# A nanobody against a Spiroplasma PPC domain

The site on this PPC domain-containing protein from Spiroplasma posed a mixed chemical problem. Its strands and loops placed aromatic and aliphatic side chains among lysines and acids, so a binder had to cover greasy surface without stranding nearby charges. All structures and binding effects described here were computed, and none was measured.

Target sequence: MEIKERSNRILLIMNSGENIKAILNDVVFQYGIIEATIYGFGYCKEIEWGTLEKEDPIFYKKNFLKKTAIISSFNGSITDRNIHVHMSGIGTNNFIFSGHFISAISGENFSVTLDILKTE

Starting nanobody: QVQLQESGGGSVQPGGSLTLSCAASGYTEGIAVMGWFRQAPGKENEGVAAIRTGDGRTTYADSVKGRFTISRDNAKDTVYLRMNSLKPEDTAIYYCASDGDDFLGFSNFAYWGQGTQVTVSS

Predicted structure:
Amino acid sequence: MEIKERSNRILLIMNSGENIKAILNDVVFQYGIIEATIYGFGYCKEIEWGTLEKEDPIFYKKNFLKKTAIISSFNGSITDRNIHVHMSGIGTNNFIFSGHFISAISGENFSVTLDILKTE
Amino acid sequence: QVQLQESGGGSVQPGGSLTLSCAASGYTEGIAVMGWFRQAPGKENEGVAAIRTGDGRTTYADSVKGRFTISRDNAKDTVYLRMNSLKPEDTAIYYCASDGDDFLGFSNFAYWGQGTQVTVSS
């Protein structure tokens, strides 16, 4: 993984085969990130996500894909040091998916930008 | 790798109280959320209450807000569900469950206990 820092922004350029959730958790810890916006895209080799199944109370169904997919959006935030990301992607045979990001293994050209909201 | 064991179920009259407990064992470092689900006869399983182990924040189903309290002990391996003002509609098998995803909410959690019966009737 390559890390590029510019003022309040960190660009993470991942190698293929890395654990995206673990990297994000490690970066939050290492940089002491309390609040940030998250934006990313690229390929993944496998991904787990939640889709809304019930609304009272809210219940999401976990889904898993162990195949290469294009992650078209990877949007979220860090609040009170907690990572919360939603994503969308496209797998083979035009399989479109989106929801609450749980975990993934990076594929080709996966990158994430953290735009940190610094406190004084 | 996580084992969950519930206790504290039983029969009470309407308006009564019960406390359920759930002891976790095995690979407990992987637990990010613990909670309670229930299944009444002829109904689907539903989320009741959950607690995030990292920060202690909680969430509740609307049907139990103000009556039920989920808590966790200092050892992080046991959670409790204190149930007050019990109604006949609370009659169900209550399941402890845990998950490795740290989003505070309900989902198809990875590990489940065997369940404990709670019966509320006069």

Residues are numbered sequentially along each chain, without an antibody numbering scheme. Each mutant was built from the best design so far and compared with it.

## The CDR3 aromatics and their CDR2 neighbours

The first mutant, F103E with F106L, was a far poorer predicted binder. In the starting CDR3, Phe103 lay against the target's Tyr60, His84 and His100, while Phe106 covered the target's Pro57 and Phe59 and shared a backbone hydrogen bond with Tyr60. The mutant had no reliable docking arrangement. Losing both rings probably removed much nonpolar contact, though the edits could not be judged separately.

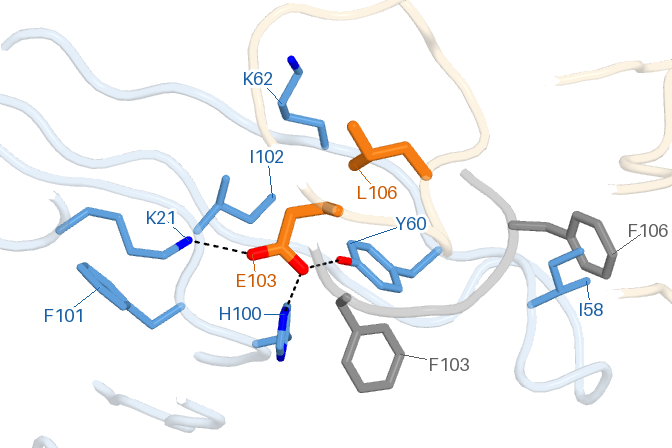
F103E and F106L near the target's Ile58, Tyr60 and His100, with old side chains gray, new ones orange and target residues blue. These views use one predicted model apiece and draw its polar contacts as dashes; the text follows the consensus of the predictions, so the two can differ.

D55L with F109M greatly underperformed in silico. Asp55 in CDR2 had sat near the like charge of the target's Asp80, and Phe109 in CDR3 only grazed the target's Lys62. Removing that repulsion might have helped, yet the complex could not be modelled confidently. The old contacts did not explain this.

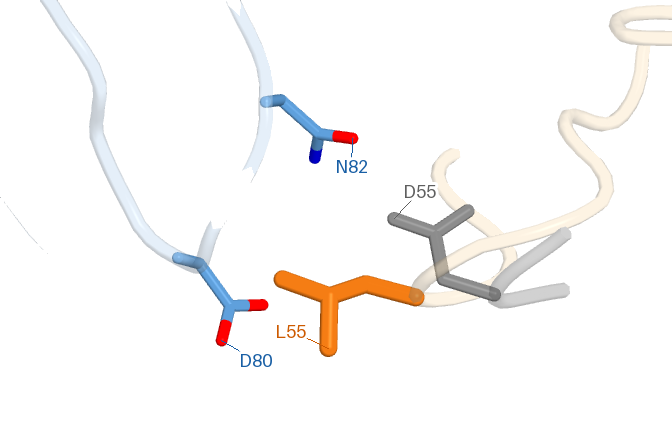
D55L beside the target's Asp80 and Asn82.

Pairing R52V with S107R gave a mutant far inferior by the score, with no dependable pose. Arg52 in CDR2 had brushed the target's Asn82, and Ser107 in CDR3 had rested on the target's Tyr60. A long cation may have suited this lysine-rich strand badly, but R52V could also have been responsible.

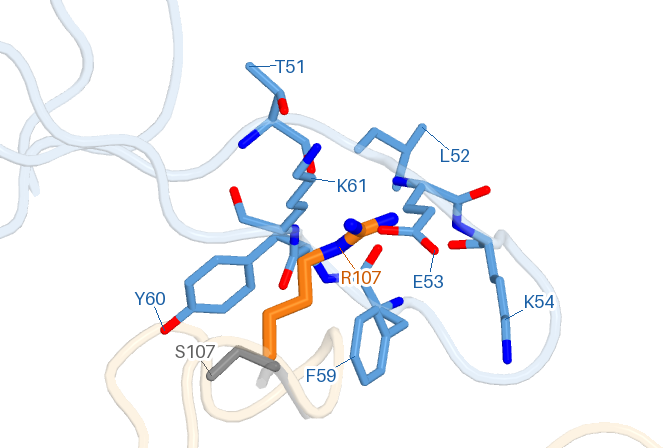
S107R, laid onto the earlier design's pose, near the target's Phe59, Tyr60 and Lys61.

## CDR3 along the target's Pro57 to Lys62

D101S alone made the nanobody much less likely to bind, by the model. Asp101 in CDR3 had formed a salt bridge with the target's Lys21, hydrogen-bonded to its Tyr60 and His100, and leaned on its Ile102. With serine, no convincing pose emerged, suggesting that a short, neutral hydroxyl could not replace the carboxylate.

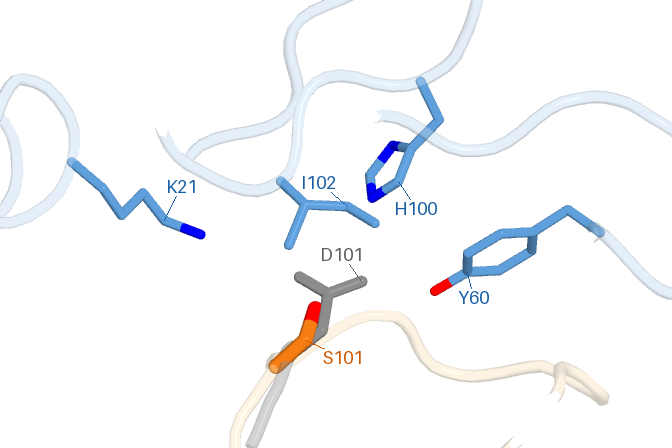
D101S, laid onto the earlier design's pose, with the target's Lys21, Tyr60, His100 and Ile102.

F106W with A110D was expected to be a stronger binder and became the best design so far. Trp106 kept the phenylalanine's contacts with the target's Pro57 and Phe59, along with the backbone bond to Tyr60. Where Ala110 in CDR3 had scarcely reached the target's Lys62, Asp110 formed a salt bridge, although it also approached the like charge of the target's Glu48. Framework residues Phe37, Asn45 and Ala61 lost their contacts with the target's Phe59, Lys54 and Pro57, respectively. The broader ring, the new ion pair or both may have outweighed those costs.

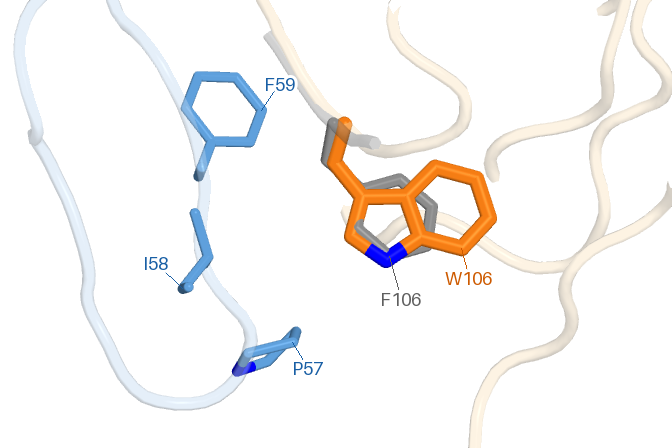
F106W against the target's Pro57, Ile58 and Phe59.

On this new background, D101G was a much poorer predicted binder. Asp101 had still engaged the target's Lys21, His100 and Ile102, and the glycine mutant could not be placed with confidence. As with serine, losing the carboxylate was a plausible cause, and glycine may also have loosened the loop.

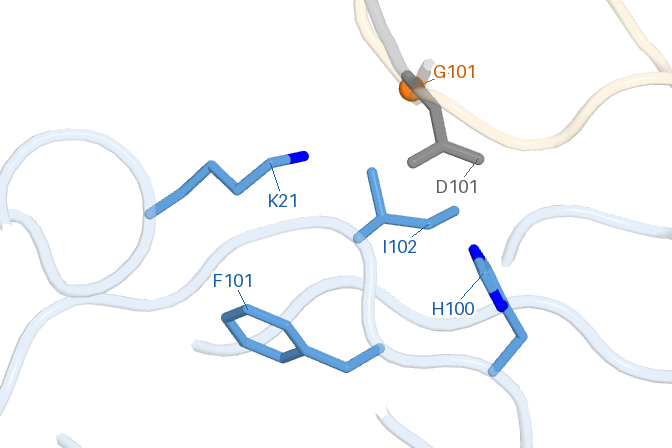
D101G near the target's Lys21, His100 and Ile102.

F103W outperformed the best design so far in silico and was carried forward. Phe103 had by then been resting only on the target's Tyr60, whereas Trp103 also reached Ile58, His84 and His100. The larger indole apparently spanned this patch of rings and aliphatic surface more fully.

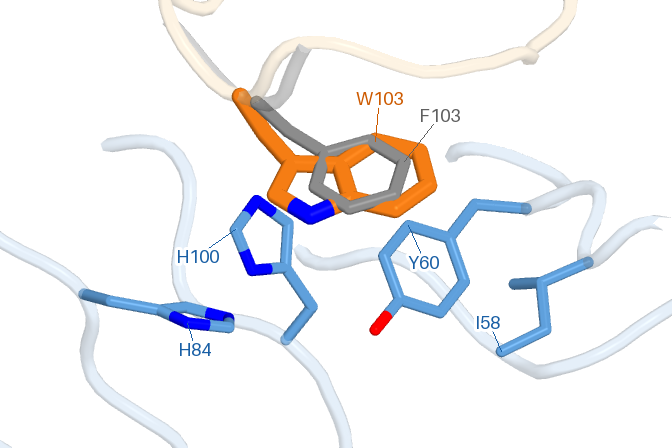
F103W among the target's Ile58, Tyr60, His84 and His100.

The mutant carrying S107I and F109Y was far inferior by the score. Ile107 extended the serine's contact with the target's Tyr60 to Lys62 and Ile102, while Tyr109 lost the phenylalanine's faint touch on Lys62. Framework contacts with the target's Phe59 and Lys54 appeared, but Trp103 left the target's Ile58, and the binder's Asn108 lost its hydrogen bonds with Lys62. The added packing may have come at the price of shifting CDR3 along the strand.

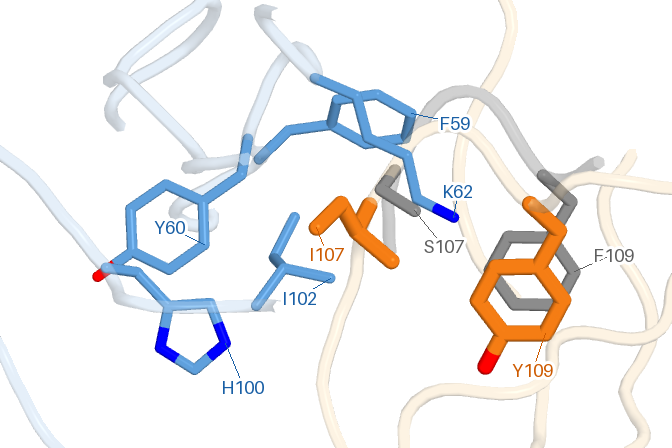
S107I and F109Y near the target's Tyr60, Lys62 and Ile102.

With G100H, the nanobody was more likely to bind, by the model, and this edit was kept. Gly100 in CDR3 had made no lasting contact. The new histidine hydrogen-bonded to the target's Glu48 and lay against both Glu48 and Lys62, a plausible fit for a polar ring between opposite charges. The binder's Asp110 no longer sat close to Glu48. Asp101 lost its salt bridge to the target's Lys21, so that ion pair appeared dispensable here.

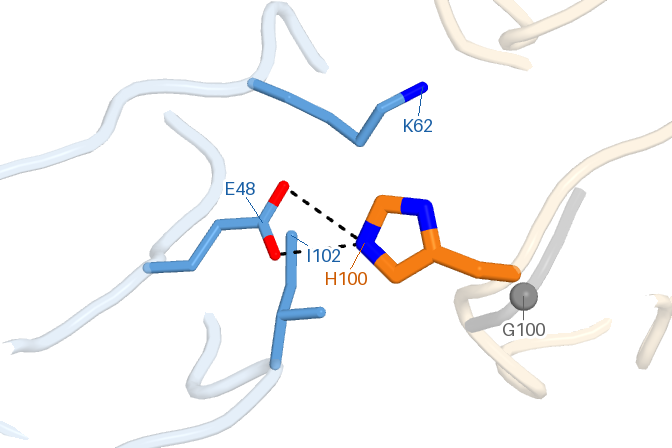
G100H beside the target's Glu48, Lys62 and Ile102.

S107T left predicted binding about the same and was not adopted. Threonine stayed on the target's Tyr60 and added a hydrogen bond to its backbone, and the binder's Asp101 regained a bond to that tyrosine. However, Trp103 lost the target's Ile58, and the binder's Asn108 lost its backbone bond with Tyr60 and its packing against Lys62. Gains and losses seemed to cancel.

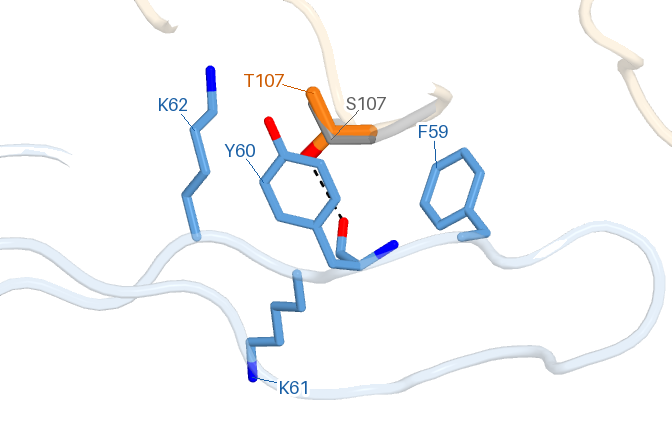
S107T alongside the target's Phe59, Tyr60, Lys61 and Lys62.

## CDR2 at the target's Asp80 and Asn82

R52L was a poorer predicted binder. In the best design so far, Arg52 hydrogen-bonded to the target's Asn82, which leucine hardly reached. A shorter side chain with no hydrogen-bond donor was probably a poor partner for that amide.

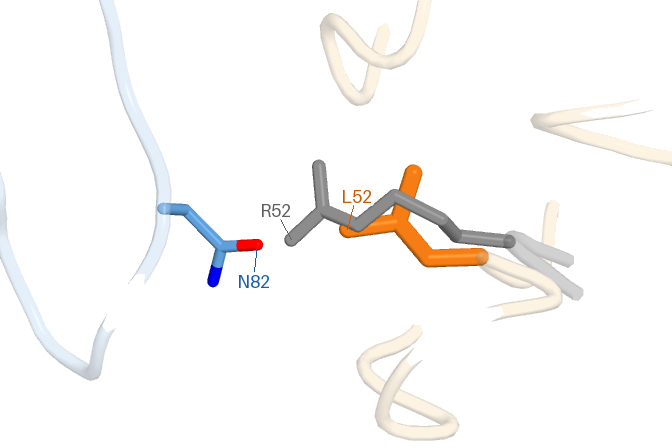
R52L next to the target's Asn82.

R57H performed about equally in silico, and arginine was retained. Arg57 had lain against the target's Asp80 and formed a salt bridge with it. Histidine kept the packing and supplied a hydrogen bond instead, while Trp103 lost contact with the target's Ile58. A polar partner for Asp80 apparently sufficed without a full ion pair.

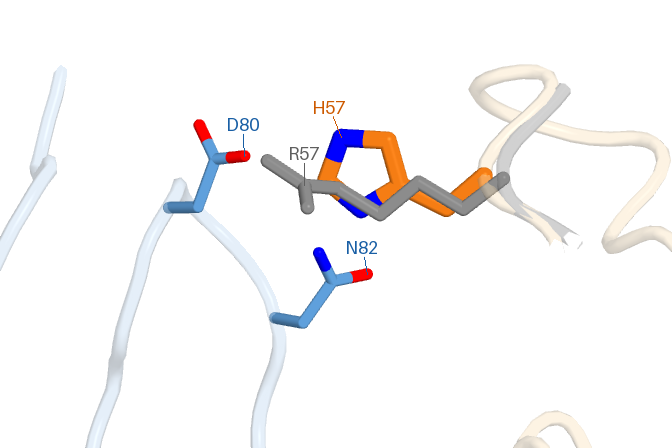
R57H near the target's Asp80 and Asn82.

## CDR3 around the target's Lys21 and Tyr60

D102R with S107V was expected to be a far weaker binder, and no trustworthy pose was found. Asp102 in CDR3 had formed a salt bridge with the target's Lys21, and Ser107 had rested on the target's Tyr60. Reversing the charge beside a lysine was a likely liability, but valine's share remained unknown.

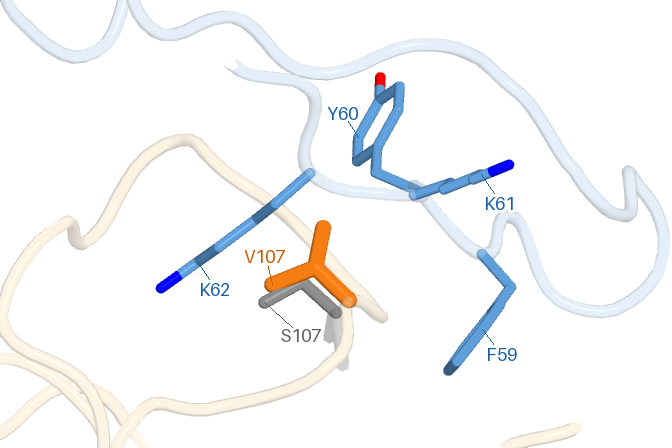
S107V near the target's Phe59, Tyr60, Lys61 and Lys62.

Combining W106M and S107F left the nanobody far less likely to bind, by the model. Trp106 had covered the target's Pro57 and Phe59, with Ser107 against Tyr60, and the mutant had no well-defined pose. A flexible methionine may have covered less surface, or phenylalanine may have crowded the strand.

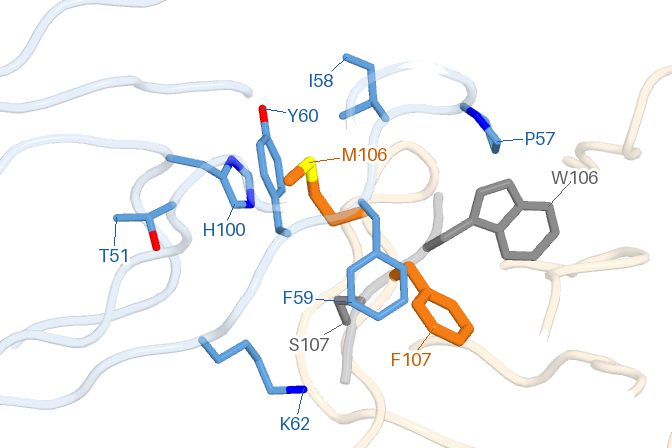
W106M and S107F, laid onto the earlier design's pose, near the target's Pro57, Phe59 and Tyr60.

D101L with S107A underperformed by a wide margin in silico, also without a credible pose. Asp101 had hydrogen-bonded to the target's His100 and touched its Ile102, while Ser107 lay on its Tyr60. Leucine, like serine and glycine before it, lacked the carboxylate that met the histidine, although the alanine edit may have contributed.

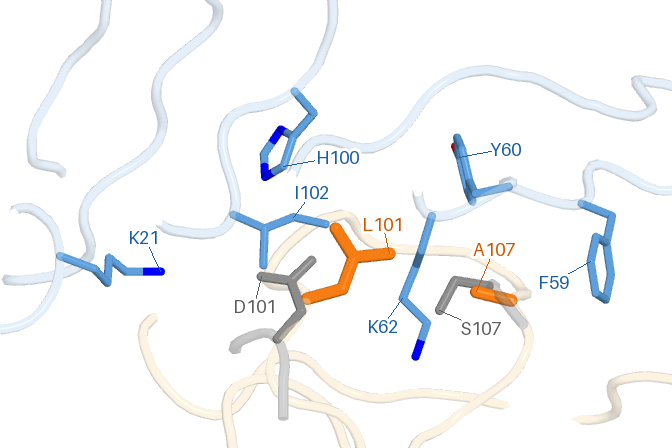
D101L and S107A near the target's Lys21, Tyr60, His100 and Ile102.

W103Y with W106L produced a far poorer predicted binder. Tyr103 kept the target's Tyr60, His84 and His100 but no longer reached Ile58. Leu106 preserved the backbone bond with Tyr60 while losing the packing on the target's Pro57 and Phe59. Backbone pairing evidently could not make up for the reduced coverage from the two edits together.

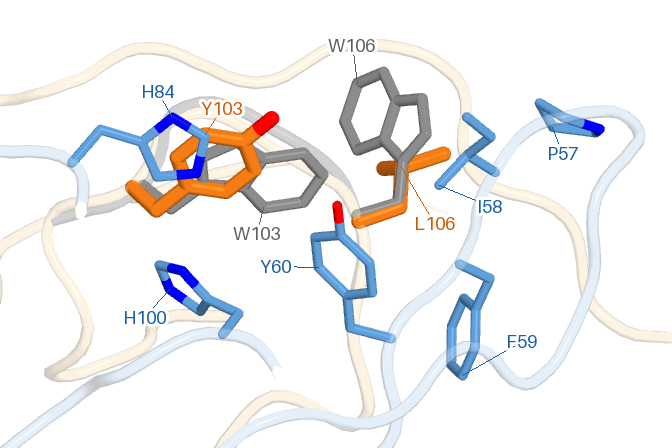
W103Y and W106L with the target's Pro57, Ile58, Phe59, Tyr60, His84 and His100.

## What the site favored

The best design overall carried G100H, F103W, F106W and A110D. It was a far better predicted binder than the start, and its interface was modelled with moderate confidence.

Final nanobody: QVQLQESGGGSVQPGGSLTLSCAASGYTEGIAVMGWFRQAPGKENEGVAAIRTGDGRTTYADSVKGRFTISRDNAKDTVYLRMNSLKPEDTAIYYCASDHDDWLGWSNFDYWGQGTQVTVSS

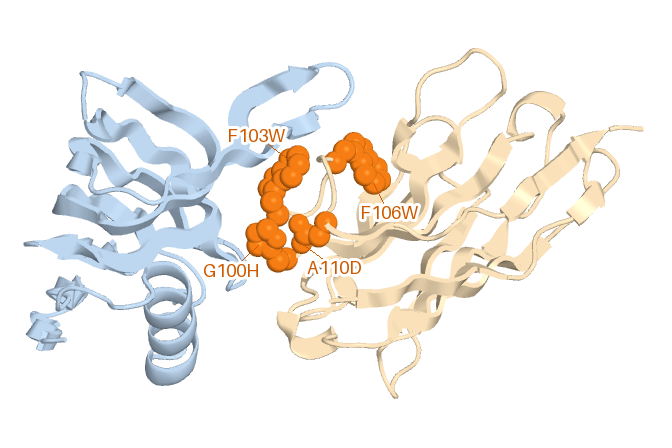
The whole final complex, with the target pale blue, the binder pale orange and the side chains that differ from the start as orange spheres.

The predictions favored a CDR3 that paired its backbone with the target's Tyr60 to Lys62, through binder positions 106 and 108, and laid broad aromatic rings on either patch beside it. Tryptophan suited position 103, over the target's Ile58, Tyr60, His84 and His100. It also served at 106, over Pro57 and Phe59, although it was introduced only together with Asp110.

Around these rings, the predictions favored matched polar groups. The binder's His100 met the target's Glu48, Asp101 met the target's His100, Asp102 met Lys21, and Asp99 and Asp110 met Lys62. In CDR2, arginine at 52 suited the target's Asn82, and either arginine or histidine at 57 suited Asp80. Position 107 accepted a small hydroxyl-bearing side chain, serine or threonine.

The clearest things to avoid were removing the Asp101 carboxylate and placing leucine at 52. Non-aromatic residues at 103 or 106, a positive charge at 102, and nonpolar or bulky residues at 107 also accompanied large predicted losses, but only in paired edits, so those warnings were less certain.